Substitutions in a minibinder against ribosomal protein bS16

A tryptophan on a β-strand, with a phenylalanine and several arginines nearby, marked the site considered here on small ribosomal subunit protein bS16 from Chlamydiota. All structures and binding outcomes below came from computer prediction, and none was measured in an experiment.

Target sequence: MALKIRLRQHGRTNRSFFRLVVTDARSPRDGKYVEALGWYNPVEAEDDKKLFFKADRIQHWLNLGAELTESAASLIKKTSPEIIRAQTEKKLNSLAKAATKRKKKD

Starting binder, a helical design of 74 residues: SRNERIERRIRRVIRRMKRILAENTPEAEEELIAKTFEVIDLFDEADKDYQPRLYPLVQESKAIFYELREIRAQ

Predicted complex (target, then binder):
């Protein structure tokens, strides 16, 4: 599994902003990403202008098996909580299936 | 300098974004999203010490996008 949806910091301490991006975990770190999915500006005073995420593109990459980092999931939950709920259920089902498989091999 | 060339490119993109906002075609929102990402990519190419001078331009690009959304929400 090589794809991640993660936040990427830009700027400096008091003027930081972030992009939500899909990256290949095996790719070089120097800024290459597969797709930009939105932005997060924590210093923006108006809450409705802090976040812009392309929900359809996030769902697309999750359907292809991309993993969310914890920080990305937290922000996506603010705009599209249904996406995060589905991912949590998918993860729990996967863990249950893996646990059943390990018991069978015992 | 390389940083000054990056700044000029960002300003050119912003001028195009203002025209996109004024034209307000059906494609404007997607075009402004793409242009905002282009500005952010250019910002990221600049030296870290130069980036504070470019930060307001990044914010201006986002403001243009949000202005379109406000116009359309009415």
């Amino acid at each position: 599994m090589a794809l991640k949806i993660r936040l990427r910091q830009h700027g400096r301490t008091n003027r930081s902003f972030f992009r939500l991006v899909v990256t290949d975990a095996r790719s070089p770190r120097d800024g290459k990403y597969v797709e930009a999915l939105g932005w997060y500006n924590p210093v923006e005073a108006e809450d409705d202008k802090k976040l812009f995420f392309k929900a359809d593109r996030i769902q697309h990459w999750l359907n292809l098996g991309a993993e969310l980092t914890e920080s990305a999931a937290s922000l996506i939950k603010k705009t599209s909580p249904e996406i995060i709920r589905a991912q949590t259920e998918k993860k729990l089902n996967s863990l249950a299936k893996a646990a059943t498989k390990r018991k069978k091999k015992d | 300098s390389r940083n000054e060339r990056i700044e000029r490119r960002i300003r050119r993109v912003i001028r195009r974004m203002k025209r996109i906002l004024a034209e307000n075609t059906p494609e404007a929102e997607e075009e402004l999203i793409a242009k905002t990402f282009e500005v952010i990519d250019l910002f990221d190419e600049a030296d870290k010490d130069y980036q504070p001078r470019l930060y307001p331009l990044v914010q201006e690009s986002k403001a243009i996008f949000y202005e379109l959304r406000e116009i359309r929400a009415q």

Each candidate carried one substitution, chosen by a script, and was compared with the template, meaning the best design up to that point.

The first candidate carried Asp44Tyr in helix 2. The starting binder could not be placed reliably on the target, so the aspartate had no assignable partners. The variant's affinity was estimated to be lower than the template's. Its placement was also uncertain, leaving no contacts to explain the result.

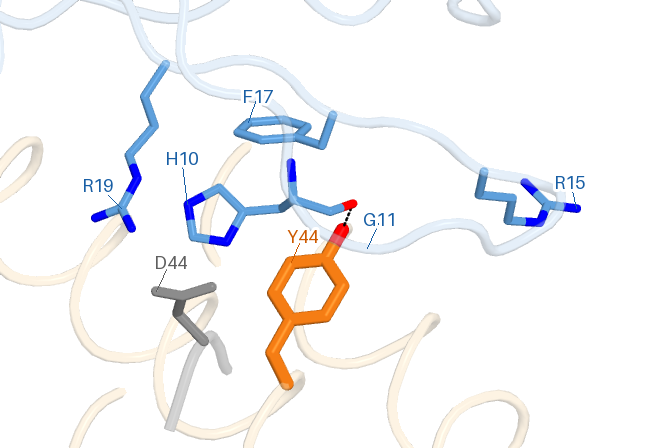
Asp44Tyr near target His10, Phe17 and Arg19, with the old side chain gray, the new one orange and target residues blue. Only one of the repeated predictions is pictured each time, with dashes for its possible hydrogen bonds; the text goes by what most predictions agree on, which may be fewer bonds.

Glu30Lys reversed the charge of a helix 2 residue that likewise had no known partners. With it, the modelled binder appeared to bind less tightly. It still lacked a dependable orientation, and the cause was unclear.

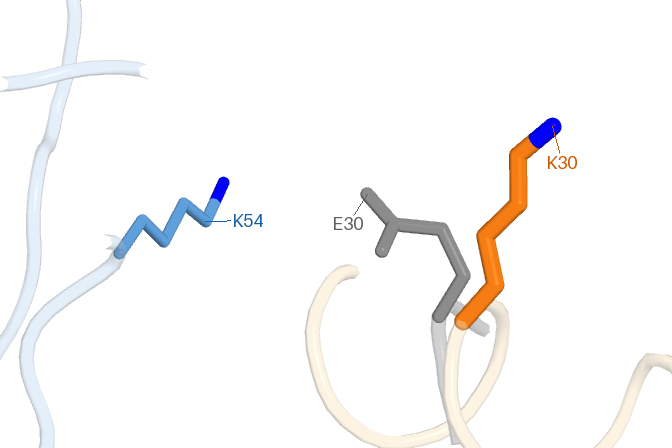
Glu30Lys with target Lys54.

Tyr66Gln replaced a helix 3 ring, its contacts also undefined, with a smaller amide. The prediction was that affinity would decrease. No trustworthy interface emerged, and the starting design remained the template.

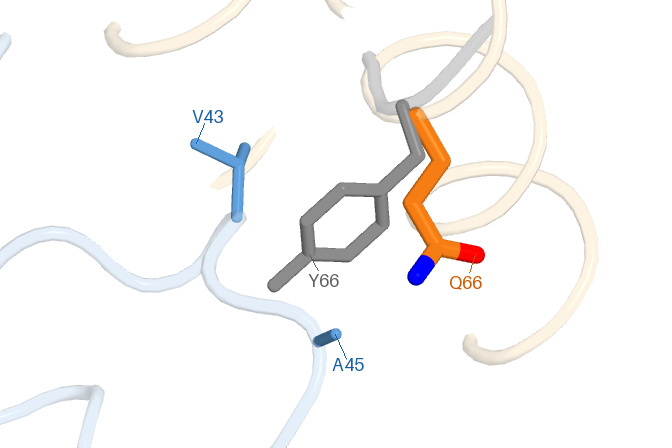
Tyr66Gln with target Val43 and Ala45, the old binder overlaid on the new pose.

Lys62Phe put an aromatic ring in helix 3, in place of a lysine with no established contacts. The predicted effect on binding was a large improvement. The binder now took a definite position, with Phe62 resting against target Phe17, Trp39 and Asn41. Exchanging a flexible, charged side chain for a flat hydrophobic one probably gave it an anchor on the target's aromatic patch. This candidate became the template.

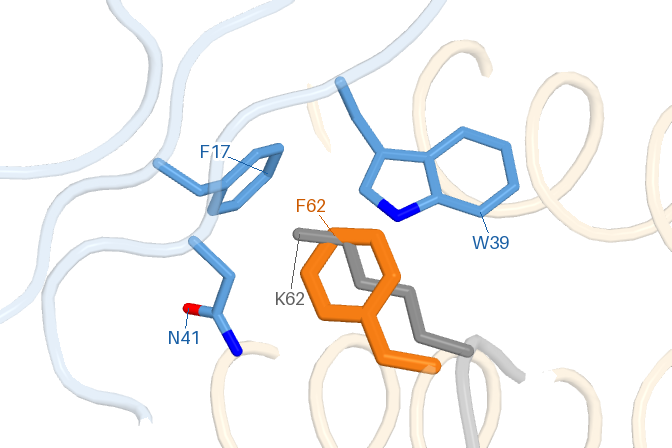
Lys62Phe with target Phe17, Trp39 and Asn41.

Asp41Ser removed a helix 2 carboxylate that formed a salt bridge with target Arg19. In the model, this seemed to hurt binding badly. The binder no longer had a reliable placement, which suggested that the charge pair helped to orient it and that a short, neutral hydroxyl could not stand in.

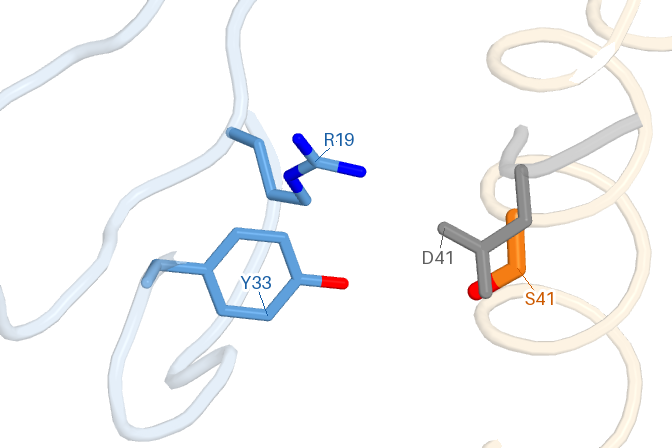
Asp41Ser with target Arg19 and Tyr33.

Asp41Met exchanged the same partner of target Arg19 for a long nonpolar side chain. In predicted binding, it made the binder far inferior to the template. Methionine only grazed the arginine. Binder Phe37 traded target Arg19 for Lys54, while binder Ile33 and Ile40 lost target Trp39 and His10, respectively. Since both neutral replacements fared poorly, the negative charge was probably what mattered.

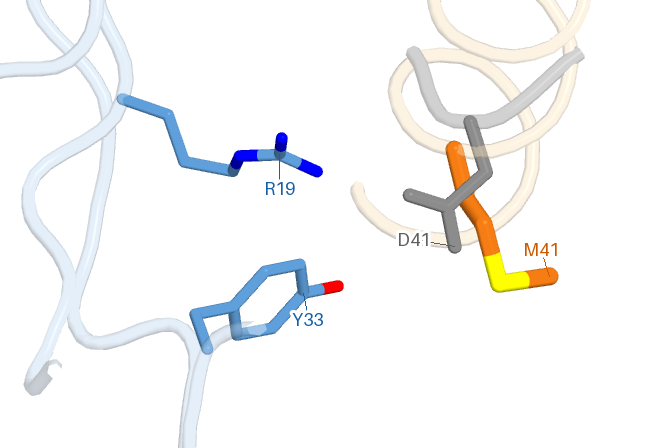
Asp41Met with target Arg19 and Tyr33.

Phe62Ile placed a branched aliphatic group where the ring had met target Phe17, Trp39 and Asn41. Affinity was estimated to be far below the template's. Isoleucine reached only Trp39 of the three, and binder Ile33 and Tyr66 lost their contacts with that tryptophan. New contacts from binder Asp41 to target Tyr33 and from binder Tyr66 to the backbone of target Lys49 did not compensate. The position apparently needed the breadth of a ring as well as hydrophobicity.

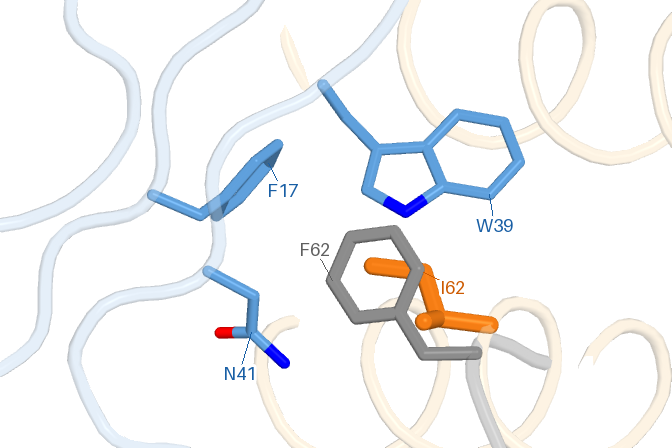
Phe62Ile with target Phe17, Trp39 and Asn41.

Ile40Val trimmed one carbon from a helix 2 residue lying against target His10, Phe17 and Arg19. With it, the modelled binder appeared to bind much less tightly. Valine kept all three partners, but binder Ile33 and Tyr66 parted from target Trp39, and binder Phe37 again moved from target Arg19 to Lys54. The extra carbon may have been needed to seat the surrounding interface.

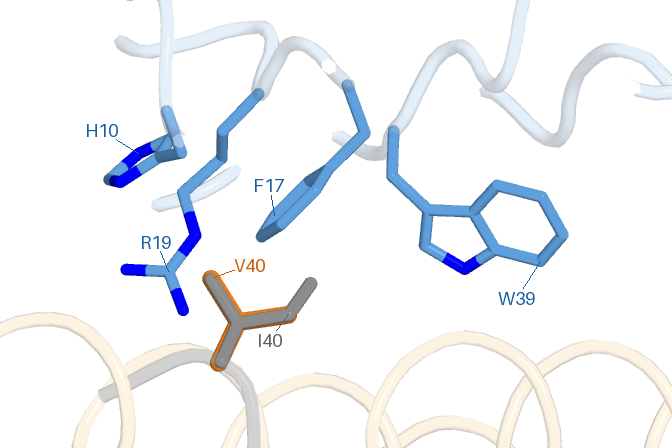
Ile40Val with target His10, Phe17, Arg19 and Trp39.

Val58Asp introduced a charge in helix 3, where valine had touched target Phe17. Affinity was expected to fall sharply. The binder's position became uncertain, plausibly because a carboxylate would have to shed water against the aromatic ring with no polar partner in return.

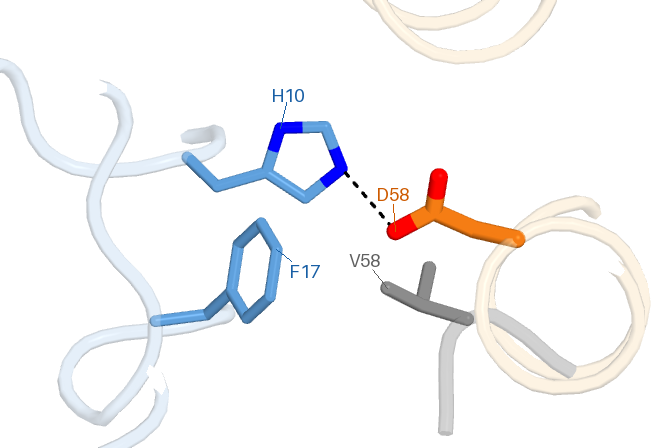
Val58Asp with target His10 and Phe17.

Tyr55Thr shortened a helix 3 side chain that lay along target Arg15, Ser16 and Phe17. The computed effect on binding was a large reduction. Threonine made no lasting contact, although binder Arg69 gained one with target Phe52. The smaller residue probably could not reach the surface that tyrosine had covered.

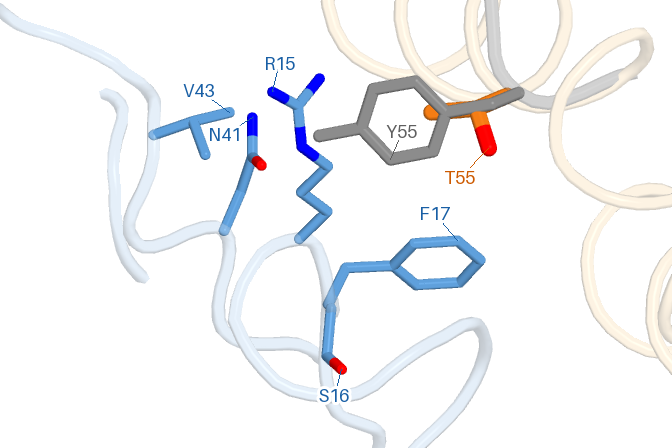
Tyr55Thr with target Arg15, Ser16 and Phe17.

Asp49Glu lengthened an acidic helix 3 residue that only brushed target Arg12. It seemed binding-neutral in the prediction and was not kept. Glutamate found no consistent partner, and losing so marginal a contact apparently cost little.

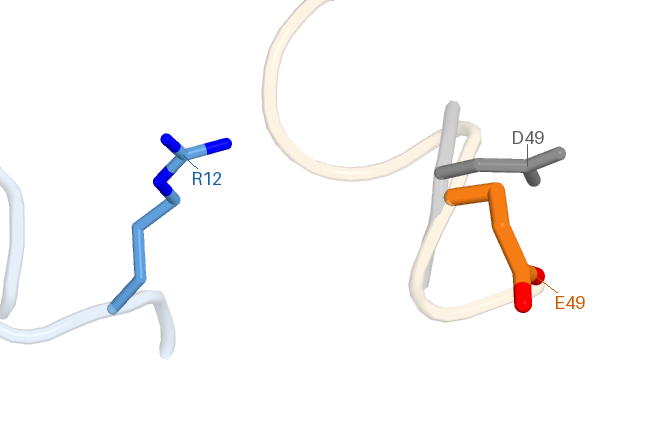
Asp49Glu with target Arg12.

Phe43Ile removed a helix 2 ring that sat against target His10, Gly11 and Phe17. In modelled binding, the candidate was far inferior to the template. Isoleucine did not engage the target steadily, binder Asp44 lost its packing with target His10, and binder Tyr55 shifted from target Arg15 to Gly11. As at binder position 62, a branched side chain seemed unable to fill the space of a ring.

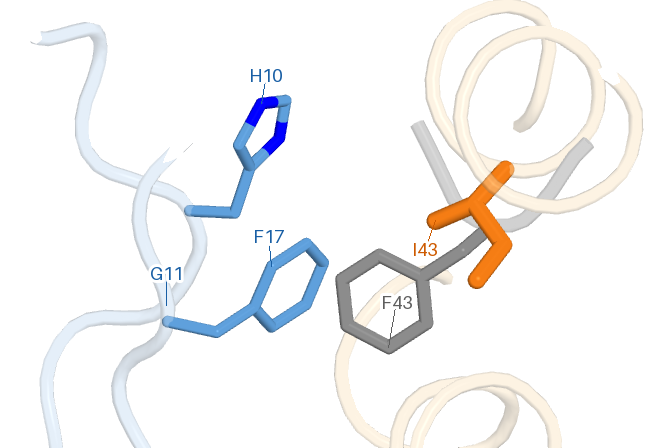
Phe43Ile with target His10, Gly11 and Phe17.

Pro52Asp added a negative charge early in helix 3, where proline had made only glancing contact with target Arg12. Affinity was estimated to be higher than the template's. The aspartate lay against that arginine and formed a salt bridge with it, and a backbone hydrogen bond linked the residue to target Arg15. Binder Asp44 stopped packing against target His10, but matching the basic loop with an acid probably outweighed that loss. The substitution joined Lys62Phe in the template.

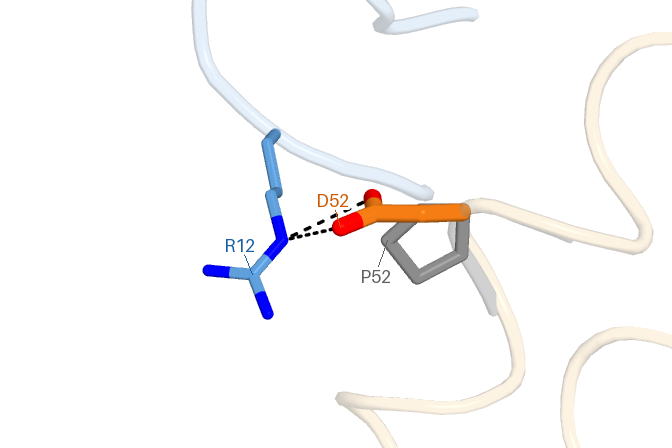
Pro52Asp with target Arg12.

Tyr66Phe removed the hydroxyl from a residue that leaned on target Lys49 and hydrogen-bonded to target Trp39 and the backbone of target Leu51. With it, the modelled binder appeared to bind more tightly. The ring stayed on the lysine without either hydrogen bond, while binder Arg69 gained target Phe52 and binder Ile33 lost target Trp39. The hydrogen bonds may not have repaid the cost of taking the hydroxyl out of water. A useful ring would also fit the earlier glutamine result, though that came from a binder with no defined interface. Tyr66Phe was carried forward.

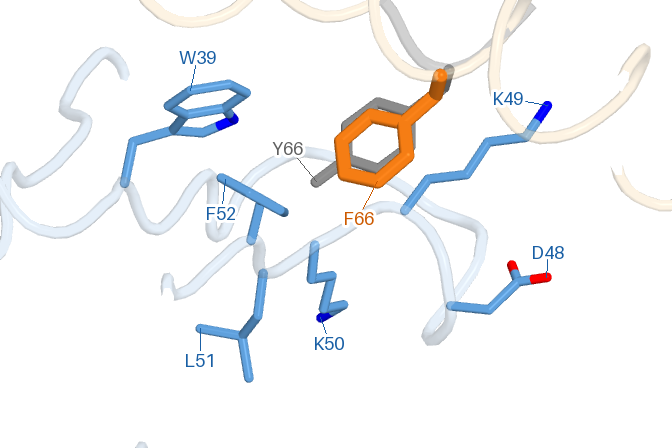
Tyr66Phe with target Trp39, Lys49, Leu51 and Phe52.

Arg2Met changed a helix 1 residue with no persistent target contact. Affinity was predicted to stay about the same. Methionine also remained out of the interface, which probably explained the result, and the template was unchanged.

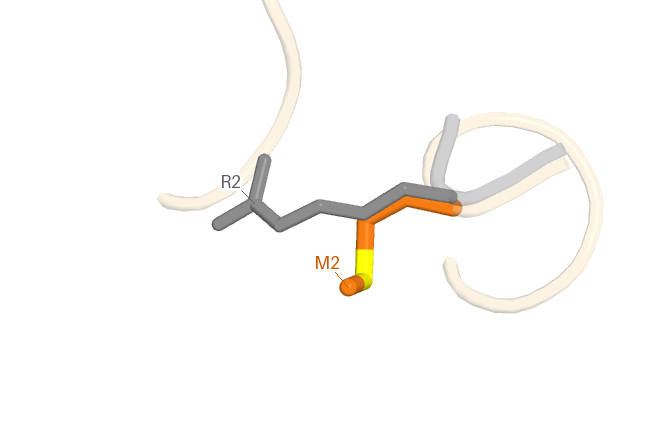
Arg2Met, with no target residue near enough to be drawn.

Thr36Leu enlarged a small helix 2 residue that rested on target Trp39. The predicted effect on binding was a large reduction. Leucine still met the tryptophan and binder Ile33 regained it, but a salt bridge that binder Asp49 had by then formed with target Arg12 was lost. The added bulk may have shifted the binder enough to disturb a distant contact.

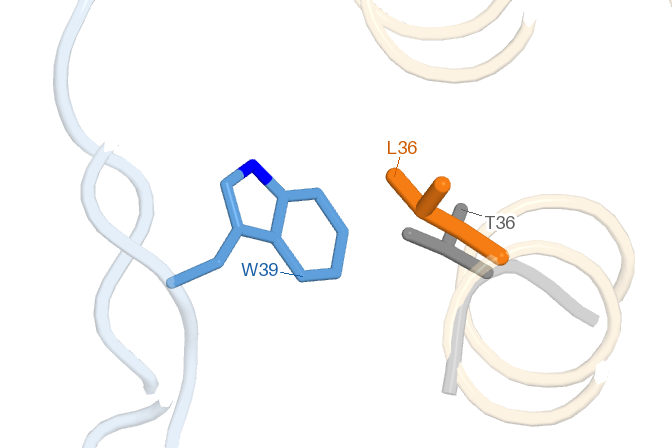
Thr36Leu with target Trp39.

Thr36Trp put an indole at the same point of contact with target Trp39. In the model, it seemed to hurt binding severely. The new ring and binder Ile33 both touched that tryptophan, but binder Tyr55 lost target Ser16 and binder Glu70 lost its packing with target Lys49. Both replacements pointed to limited room here, although loss of the threonine hydroxyl could also have contributed.

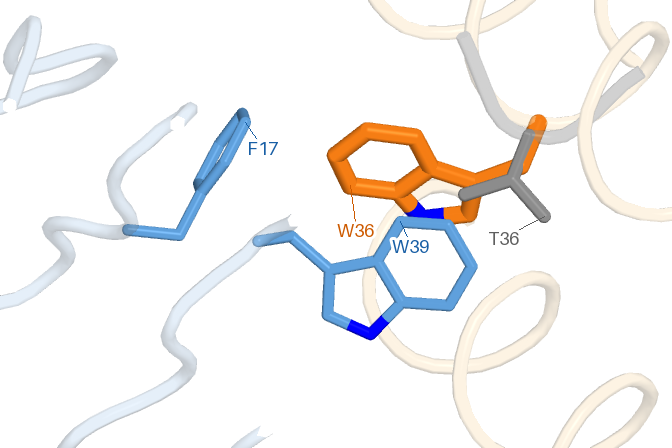
Thr36Trp with target Phe17 and Trp39.

The best design overall combined Lys62Phe, Pro52Asp and Tyr66Phe. It had a confidently modelled interface and was predicted to bind far better than the starting binder.

Final sequence: SRNERIERRIRRVIRRMKRILAENTPEAEEELIAKTFEVIDLFDEADKDYQDRLYPLVQESFAIFFELREIRAQ

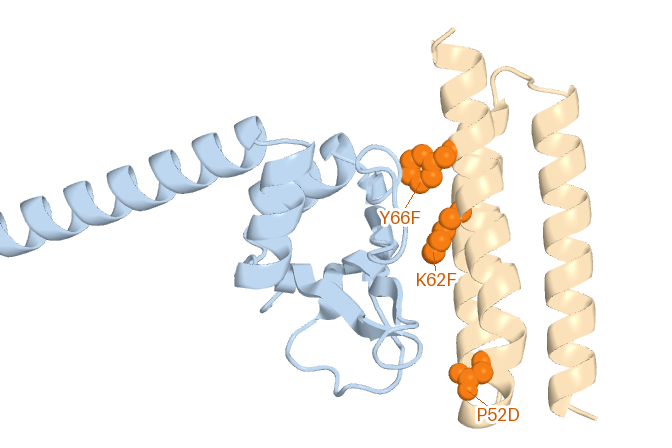
The whole final complex, with the target pale blue, the binder pale orange and the side chains that differ from the start as orange spheres.

The predictions favored a binder whose helices 2 and 3 covered target Phe17 and Trp39 with closely fitted hydrophobic side chains. On the binder, that meant aromatic rings at positions 62, 43 and 55, isoleucine at 40, a nonpolar valine at 58 and a small residue such as threonine at 36. Phenylalanine was preferred to tyrosine at 66. Binder Phe37 and Phe65 also lay against target Trp39, but were never varied.

Around this core, the predictions favored acids facing the target's arginines, with binder Asp41 at target Arg19 and binder Asp52 at target Arg12, joined in the final model by binder Asp44 and Asp49, respectively. The binder changes they disfavored were replacing core rings with branched side chains, shortening Ile40, neutralizing Asp41, placing an acid at 58 and adding bulk at 36.